Designing a minibinder against a DUF1176 domain-containing protein

The target is a DUF1176 domain-containing protein from a Betaproteobacteria bacterium.

Target sequence: MPAAGATLLTLAACATPGADAFVRDDIITEPSPESFSVCHGGSCTRVTHAGLTDEQWRKIAVIFSPGPAAPGEERERIARAVALFETFAGELTGTSDDRPGNETAGYYWASQMDCIDESTNTTSYLRILRHKGLLRWHAVEARVTRGWFLFGWPHTTAVIRDTRSGERWAVDSFFFENGKPPVIVPLELWKTGWRPEKPPASAFP

Starting binder sequence: NDESDFSGLSDEEKLKKVIKLIEMLIKFAENKAITEEEAENIVKDALKHVKNPKNKILLIKGLKEVLKILKQ

Structure prediction before any mutation:
């Protein structure tokens, strides 16, 4: 029965939709500021459980005060919040000094295993913001992977959805150093293989 | 990063890229860092651009191995 090899119809039949499709016993799926998981070491090889201090959480929460008046403003606040989460998570897990791929531009394809760490962690940070009621305009969705065969490797991003327009956005912190804001771009554009034209000059001290 | 252009690659280069993709997916699966759906979607996207029947078969066999690992 060779027909199955040609069409792979089973690929579509096995899909399980949902915001929390990626599940692993050692990763907290309903995180809070006091209790969340941080993937590191590439491909979630290591998982450290962490919690923010009250002061660290206040610094993130204040970003959303007063509440954003529009979805674009909320995306800007999300970018700032994710940057702070990454800074604090690095401090809490002892990963602030990790420099693989941070010293030269254009390694986002060479370090594809790190994009799983980044997208998993960003999704956790977004879920914390949701848990605390800070997201007025966006819902948090499961991470999404784009297939890139010729010139890259599979790449994964966190995803938010504008609840009024239905538009989905990639929240992708792979391209810049930890502690810098992620790119937030329309998911359909991101799926085409989008990347920033150049990292900031400060990435090359 | 556009997946649409294989036209300039030799058959050997195309095969090499298929093998590398499968090797990476196996590593992701061994680390429990990818879901069955994600692996299926990645291979589905690759199959849109791979024309050589031997490479298609290799991708399908690779996906079967990846799914087997994920079910362990």
């Amino acid at each position: 029965m060779p027909a199955a090899g040609a069409t792979l119809l089973t690929l579509a039949a096995c899909a399980t939709p949902g915001a929390d499709a990626f599940v692993r016993d050692d990763i907290i799926t309903e995180p809070s500021p006091e209790s969340f998981s941080v993937c590191h070491g590439g491909s979630c090889t290591r998982v450290t459980h962490a919690g923010l201090t009250d002061e660290q959480w206040r610094k993130i929460a204040v970003i959303f005060s007063p509440g954003p008046a529009a979805p674009g403003e909320e995306r800007e606040r999300i970018a700032r919040a994710v940057a702070l989460f990454e800074t604090f998570a690095g401090e809490l897990t002892g990963t602030s000094d990790d420099r693989p791929g941070n010293e030269t531009a254009g390694y986002y394809w060479a370090s594809q295993m790190d994009c799983i760490d980044e997208s998993t962690n960003t999704t956790s940070y977004l879920r914390i913001l949701r848990h605390k009621g800070l997201l007025r305009w966006h819902a948090v969705e499961a991470r999404v992977t784009r297939g890139w065969f010729l010139f890259g490797w599979p790449h994964t991003t966190a995803v938010i959805r504008d609840t009024r327009s239905g538009e989905r956005w990639a929240v992708d912190s792979f391209f810049f150093e930890n502690g810098k804001p992620p790119v937030i771009v329309p998911l359909e554009l991101w799926k085409t293989g989008w990347r920033p034209e150049k990292p900031p000059a400060s990435a090359f001290p | 990063n556009d997946e649409s252009d294989f036209s300039g690659l030799s058959d050997e280069e195309k095969l090499k890229k298929v093998i590398k993709l499968i090797e990476m997916l196996i590593k992701f699966a061994e680390n429990k860092a990818i879901t069955e759906e994600e692996a299926e979607n990645i291979v589905k996207d690759a199959l849109k651009h791979v024309k050589n029947p031997k490479n298609k078969i290799l991708l399908i066999k690779g996906l079967k191995e990846v799914l087997k690992i994920l079910k362990q």

Every structure and binding effect described here comes from computational prediction rather than measurement.

The starting binder is the first template, the best design so far, on which each variant is built. Its L21, in helix 1, rests against target F149 and P154. Would you keep the swap L21→I or drop it? Either way; predicted binding doesn't shift, and in a tie the template stays. I21 meets target W153 instead, and binder F6 loses target F149. The isomer probably trades one hydrophobic contact for a comparable one.

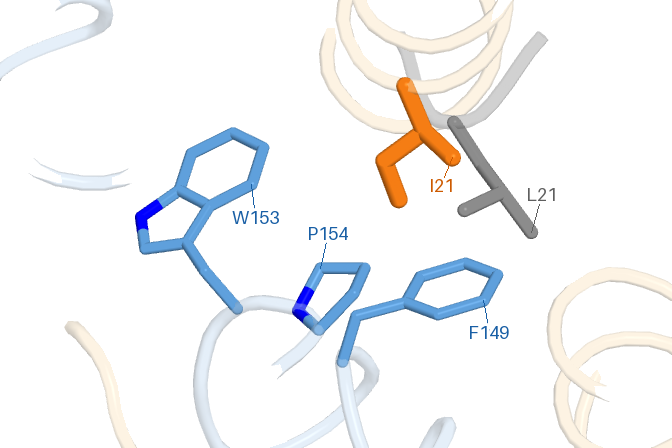
L21→I beside target F149, W153 and P154, with the old side chain gray, the new one orange and target residues blue. Here and below, any dashes link polar atoms that lie close in one sampled model; the text follows the consensus of the predictions, so the two can differ.

Binder K17, in helix 1, lies along target F149 and L150 and hydrogen-bonds to the L150 backbone. Does K17→W sacrifice binding strength? No, modelled strength is preserved. The binder shifts, placing W17 against target G152 and W153. Binder D45 gains a hydrogen bond to the target G147 backbone and binder H49 reaches target W148, while binder F6 leaves target F149. Gains and losses seem to cancel.

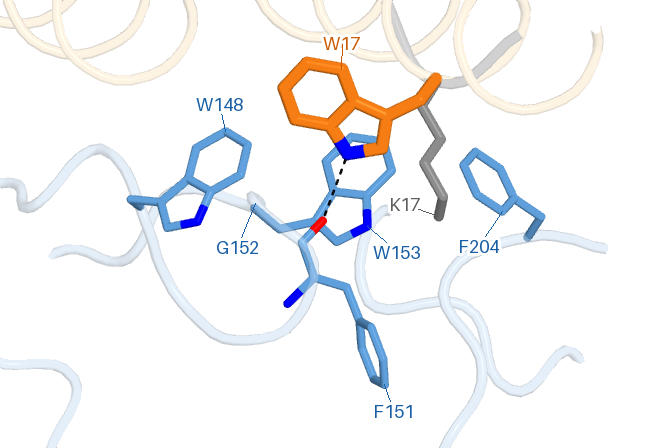
K17→W near target W148, F151, G152 and W153, with the old binder laid onto the new pose.

In the binder, loop residue E3 has no steady partner, K20 in helix 1 leans on target W153, and loop residue A33 nestles against target S43 and I116 while its backbone hydrogen-bonds to target R143. In what direction, if any, would E3→L/K20→V/A33→Q move binding? Sharply downward, the prediction says. No reliable bound structure emerges. Glutamine may be too large for alanine's niche, but the three swaps cannot be judged separately.

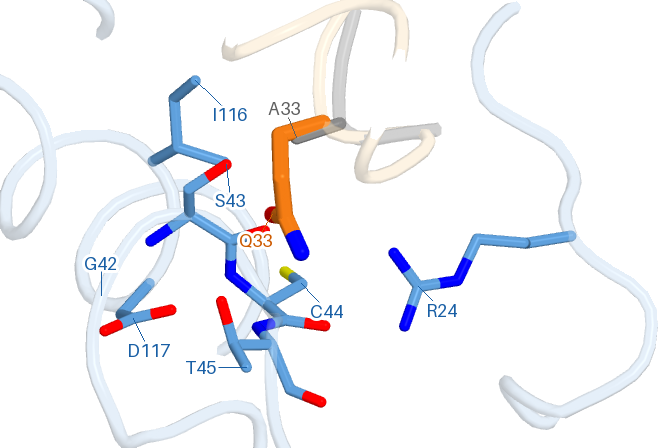
A33→Q laid onto the earlier design's pose, among target R24, S43, I116 and D117.

Binder loop residue F6 contacts target F149, as do binder K17 and L21. Rank F6→Y/K17→E/L21→Q against the template: which binds more strongly? Neither; they are predicted to be equivalent. Y6 lies against target W148 and F149, E17 meets W148, and Q21 retains leucine's contacts with target F149 and P154. This patch apparently accepts polar side chains, perhaps because their carbon portions can still cover it.

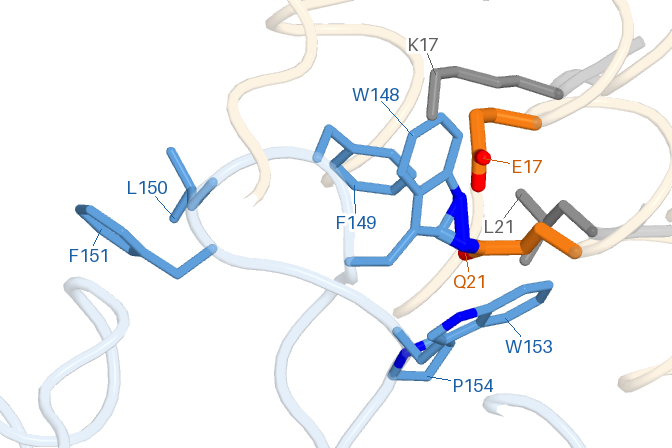
L21→Q and K17→E beside target W148, F149, L150 and P154.

In binder helix 2, E37 has no steady partner, E38 forms a salt bridge with target R143, and I42 sits on target T145 and P154. Should E37→R/E38→D/I42→V be avoided? Yes, predicted binding drops. The variant cannot be placed with confidence, so its contacts are unknown. The shorter D38 and V42 might fall short of their partners, though the charge reversal at 37 could also matter.

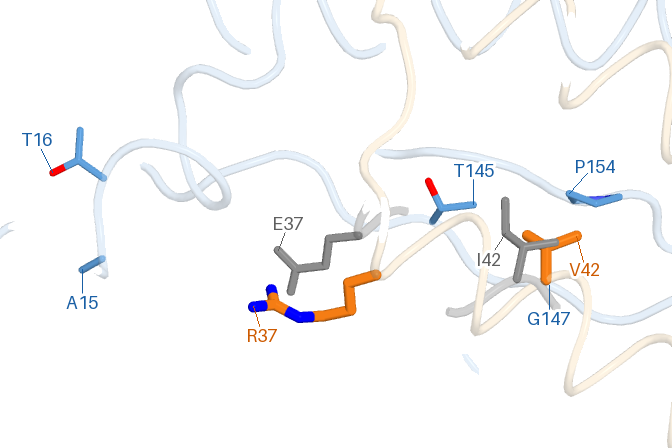
I42→V and E37→R with target A15, T16, T145, G147 and P154.

Binder A33 occupies its niche by target S43 and I116, binder loop residue V50 touches target F149, and I60 in binder helix 3 makes no lasting contact. If we introduce A33→H/V50→Y/I60→Y, should we expect improvement? No, expect a steep decline. The model finds no dependable binding arrangement. Crowding at 33 is again plausible, but either bulky tyrosine could also disturb the interface or the binder's fold.

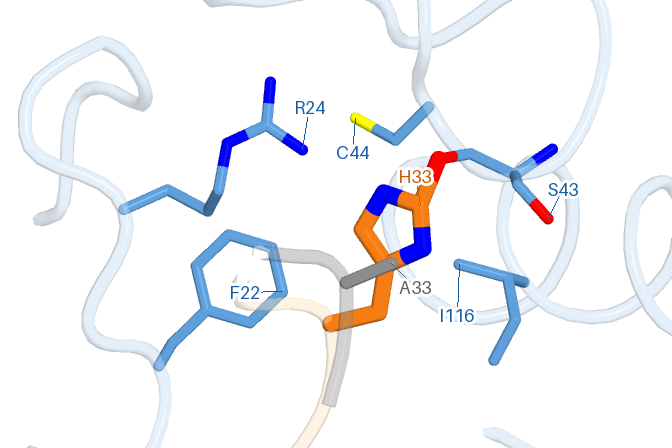
A33→H with target F22, R24, S43, C44 and I116.

Binder F6 and L21 share target F149, while K44 in binder helix 2 has no regular partner. Would you keep the F6→L/L21→T/K44→H variant or drop it? Either would do; computed binding is about the same. L6 only grazes target W148, T21 rests on target W153, and H44 stays unengaged. Neither the ring at 6 nor the leucine at 21 appears essential.

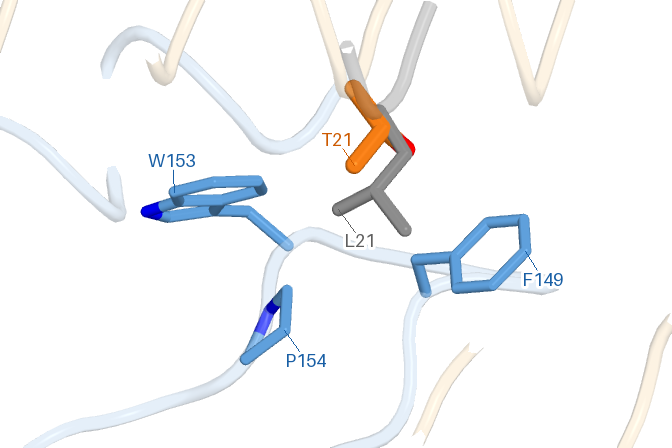
L21→T beside target F149, W153 and P154.

Binder F28, in helix 1, fits against target S43, M113 and I116; binder loop residue D2 skims target W148, and binder E37 is unengaged. Does D2→S/F28→M/E37→K sacrifice binding strength? No, strength is predicted to hold. S2 has no steady contact, M28 lies against target Q112 and I116, and K37 forms a salt bridge with target D20. Methionine may be an adequate hydrophobic substitute, or the new bridge may offset a loss.

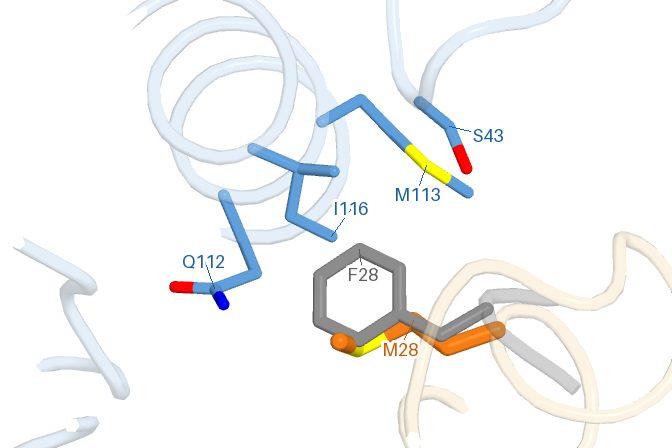
F28→M among target S43, Q112, M113 and I116.

Binder M24, in helix 1, spans target Q112, W153 and P154, whereas binder E3 and I60 lack stable partners. In what direction, if any, would E3→D/M24→L/I60→V move binding? In neither; modelled binding stays put. L24 retains only target P154, and D3 and V60 remain unengaged. As the binder repositions, its D45 gains a hydrogen bond to the target G147 backbone and its N31 loses one to target S43, possibly an even exchange.

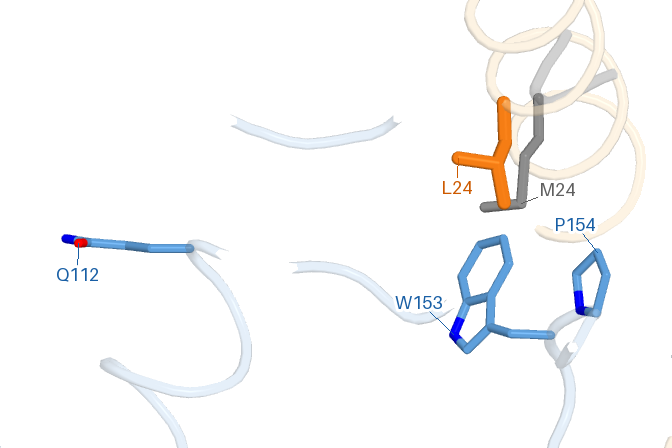
M24→L beside target Q112, W153 and P154.

Binder loop residue D5 just brushes target L150. Which binds more strongly, the D5→E variant or the template? Neither; the predictions look alike. E5 brushes target L150 and F151. A slightly longer acid probably has little to offer these nonpolar side chains.

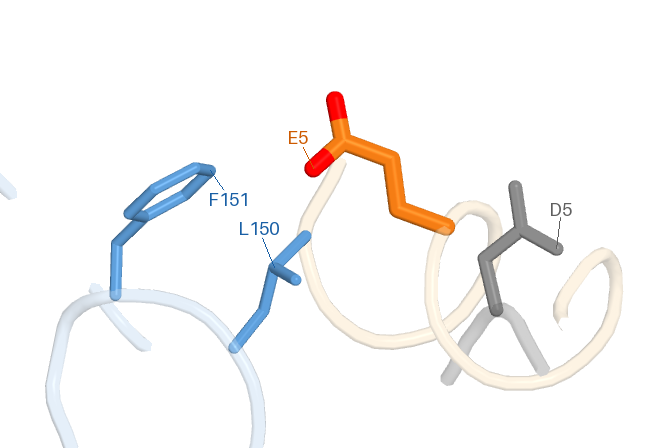
D5→E near target L150 and F151, with the old binder laid onto the new pose.

Binder N41, in helix 2, makes no consistent contact with the target. Should N41→V be avoided? No, it boosts predicted binding, and this variant becomes the template. V41 lightly touches target T145, and binder E38 now also settles against T145. So small a contact hardly explains the gain alone; a compact, branched side chain may help seat E38, one helical turn away.

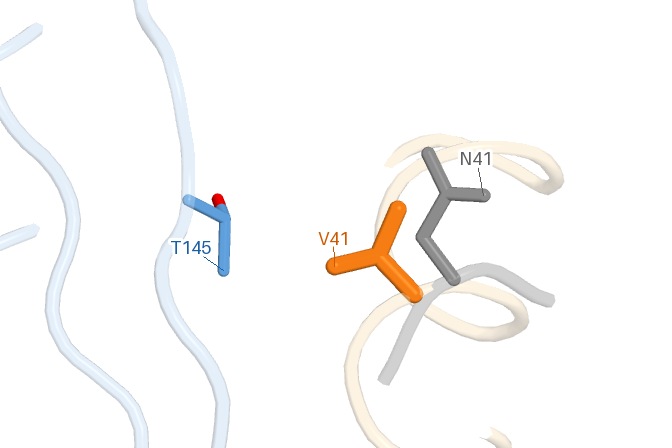
N41→V beside target T145.

Binder N1, at the chain's tip, is unengaged, while binder F28 and A33 both adjoin target S43 and I116. If we introduce N1→G/F28→H/A33→D, should we expect the binder to improve? No, a large decline is expected. No trustworthy complex is obtained. Burying a charge and a more polar ring near target I116 is probably costly, although no single swap can be blamed.

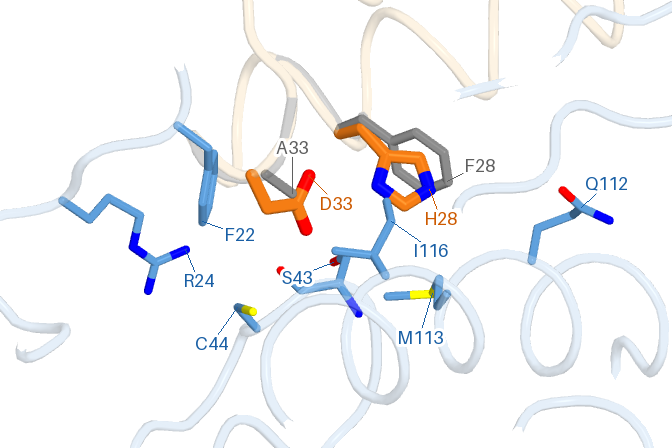
A33→D and F28→H laid onto the earlier design's pose, near target R24, S43, M113 and I116.

Binder V41 sits at the edge of target T145. Would you keep V41→T or drop it? Either way; predicted binding is level, so valine stays. T41 makes the same light touch. The binder shifts, and its E38 gains a hydrogen bond to target T145, while its K17 and L21 leave target W148 and its M24 leaves target W153. Threonine resembles valine in outline, suggesting that shape matters more here than hydrophobicity.

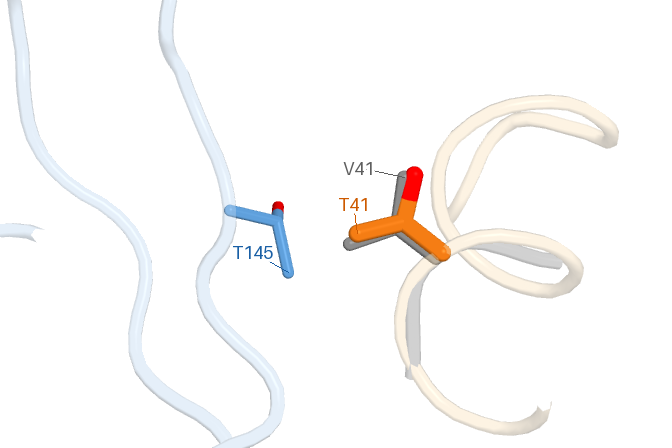
V41→T beside target T145.

Binder S4, in the opening loop, has no steady target partner. Does S4→E sacrifice binding strength? No, computed strength is unchanged. E4 finds no partner either, so its charge presumably stays in solvent.

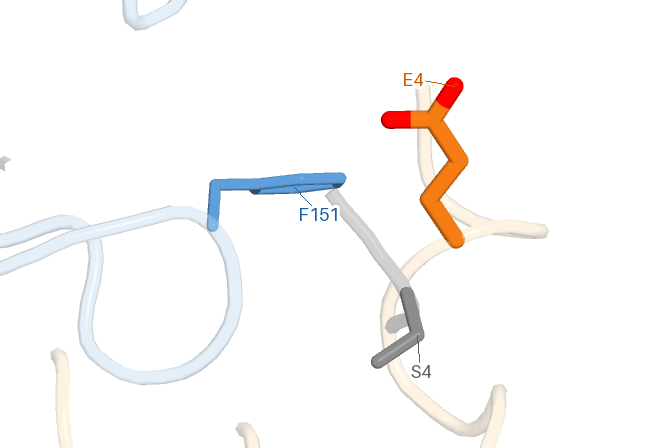
S4→E with target F151.

In binder helix 1, V18 grazes target W148 and K27 is unengaged, as is E37 in helix 2. In what direction, if any, would V18→M/K27→F/E37→N move binding? Upward, by prediction, and all three swaps join V41 in the template. M18 rests on target F149, F27 fits against target Y107, W109 and M113, and N37 meets target D20. The binder shifts so that its K17 and L21 move from target W148 to F149 and its K20 reaches target Y108. Covering an aromatic patch with phenylalanine is an attractive explanation, but methionine's longer reach and the removal of an acid near target D20 could each contribute.

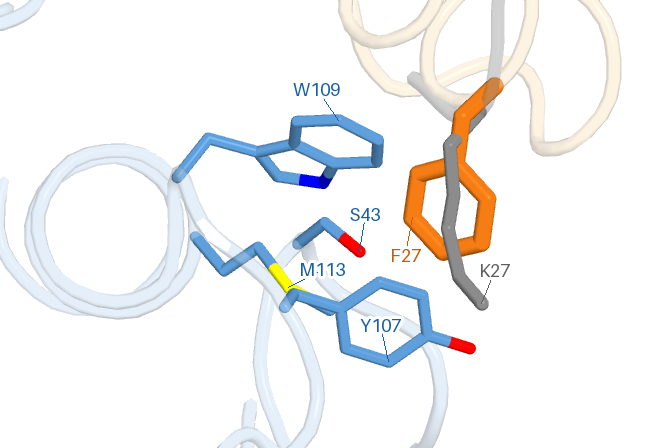
K27→F among target S43, Y107, W109 and M113.

Binder K17 now lies against target F149 and hydrogen-bonds to its backbone, binder N37 touches target D20, and D11 in binder helix 1 has no steady partner. Rank D11→L/K17→W/N37→E against the template: which binds more strongly? The template is predicted to, and it stays. W17 contacts target Y108, W148 and W153, but L11 and E37 are unengaged. Binder F6 loses target F151, and binder L21 loses target F149 and P154. Since K17→W alone is neutral in the starting binder, it may suit this newer arrangement less well, or the other swaps may bear the cost.

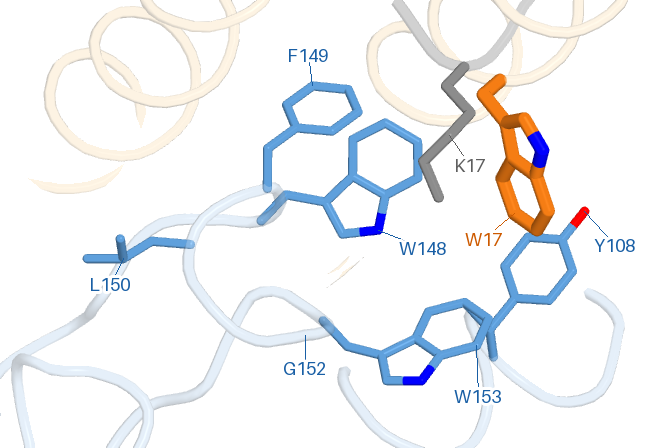
K17→W among target Y108, W148, F149 and W153.

The best design overall carries V18→M/K27→F/E37→N/N41→V. It is predicted to bind far better than the starting binder, through a confidently modelled interface.

Final binder sequence: NDESDFSGLSDEEKLKKMIKLIEMLIFFAENKAITENEAEVIVKDALKHVKNPKNKILLIKGLKEVLKILKQ

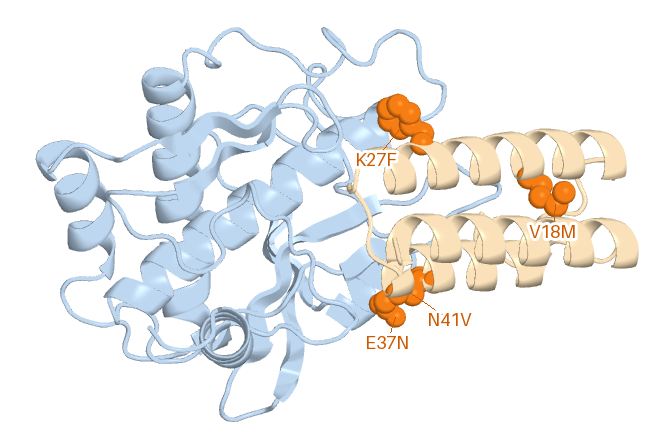
The whole final complex, with the target pale blue, the binder pale orange and the side chains that differ from the start as orange spheres.

The predictions favor a broad nonpolar face on binder helix 1. M18 and L21 cover target F149, M24 lies across target W109, Q112, W153 and P154, and F27 and F28 extend the face over target Y107, M113 and I116. Positions 6, 21, 24 and 28 accept some substitutes without benefit, and swaps near the binder's N-terminus show no gain. On helix 2, the favored pattern is a neutral N37 by target D20, E38 paired with target R143, a small branched valine or threonine at 41, and I42 against target T145 and P154. M18, F27 and N37 are supported only as a group.

The predictions also favor leaving alanine at binder position 33, tucked against target S43 and I116 with its backbone bonded to target R143. Every variant with a larger, polar residue there fares far worse, though each carries other swaps too. The other combinations to avoid are shortening binder E38 and I42 while placing arginine at 37, and adding D11→L/K17→W/N37→E to the finished design.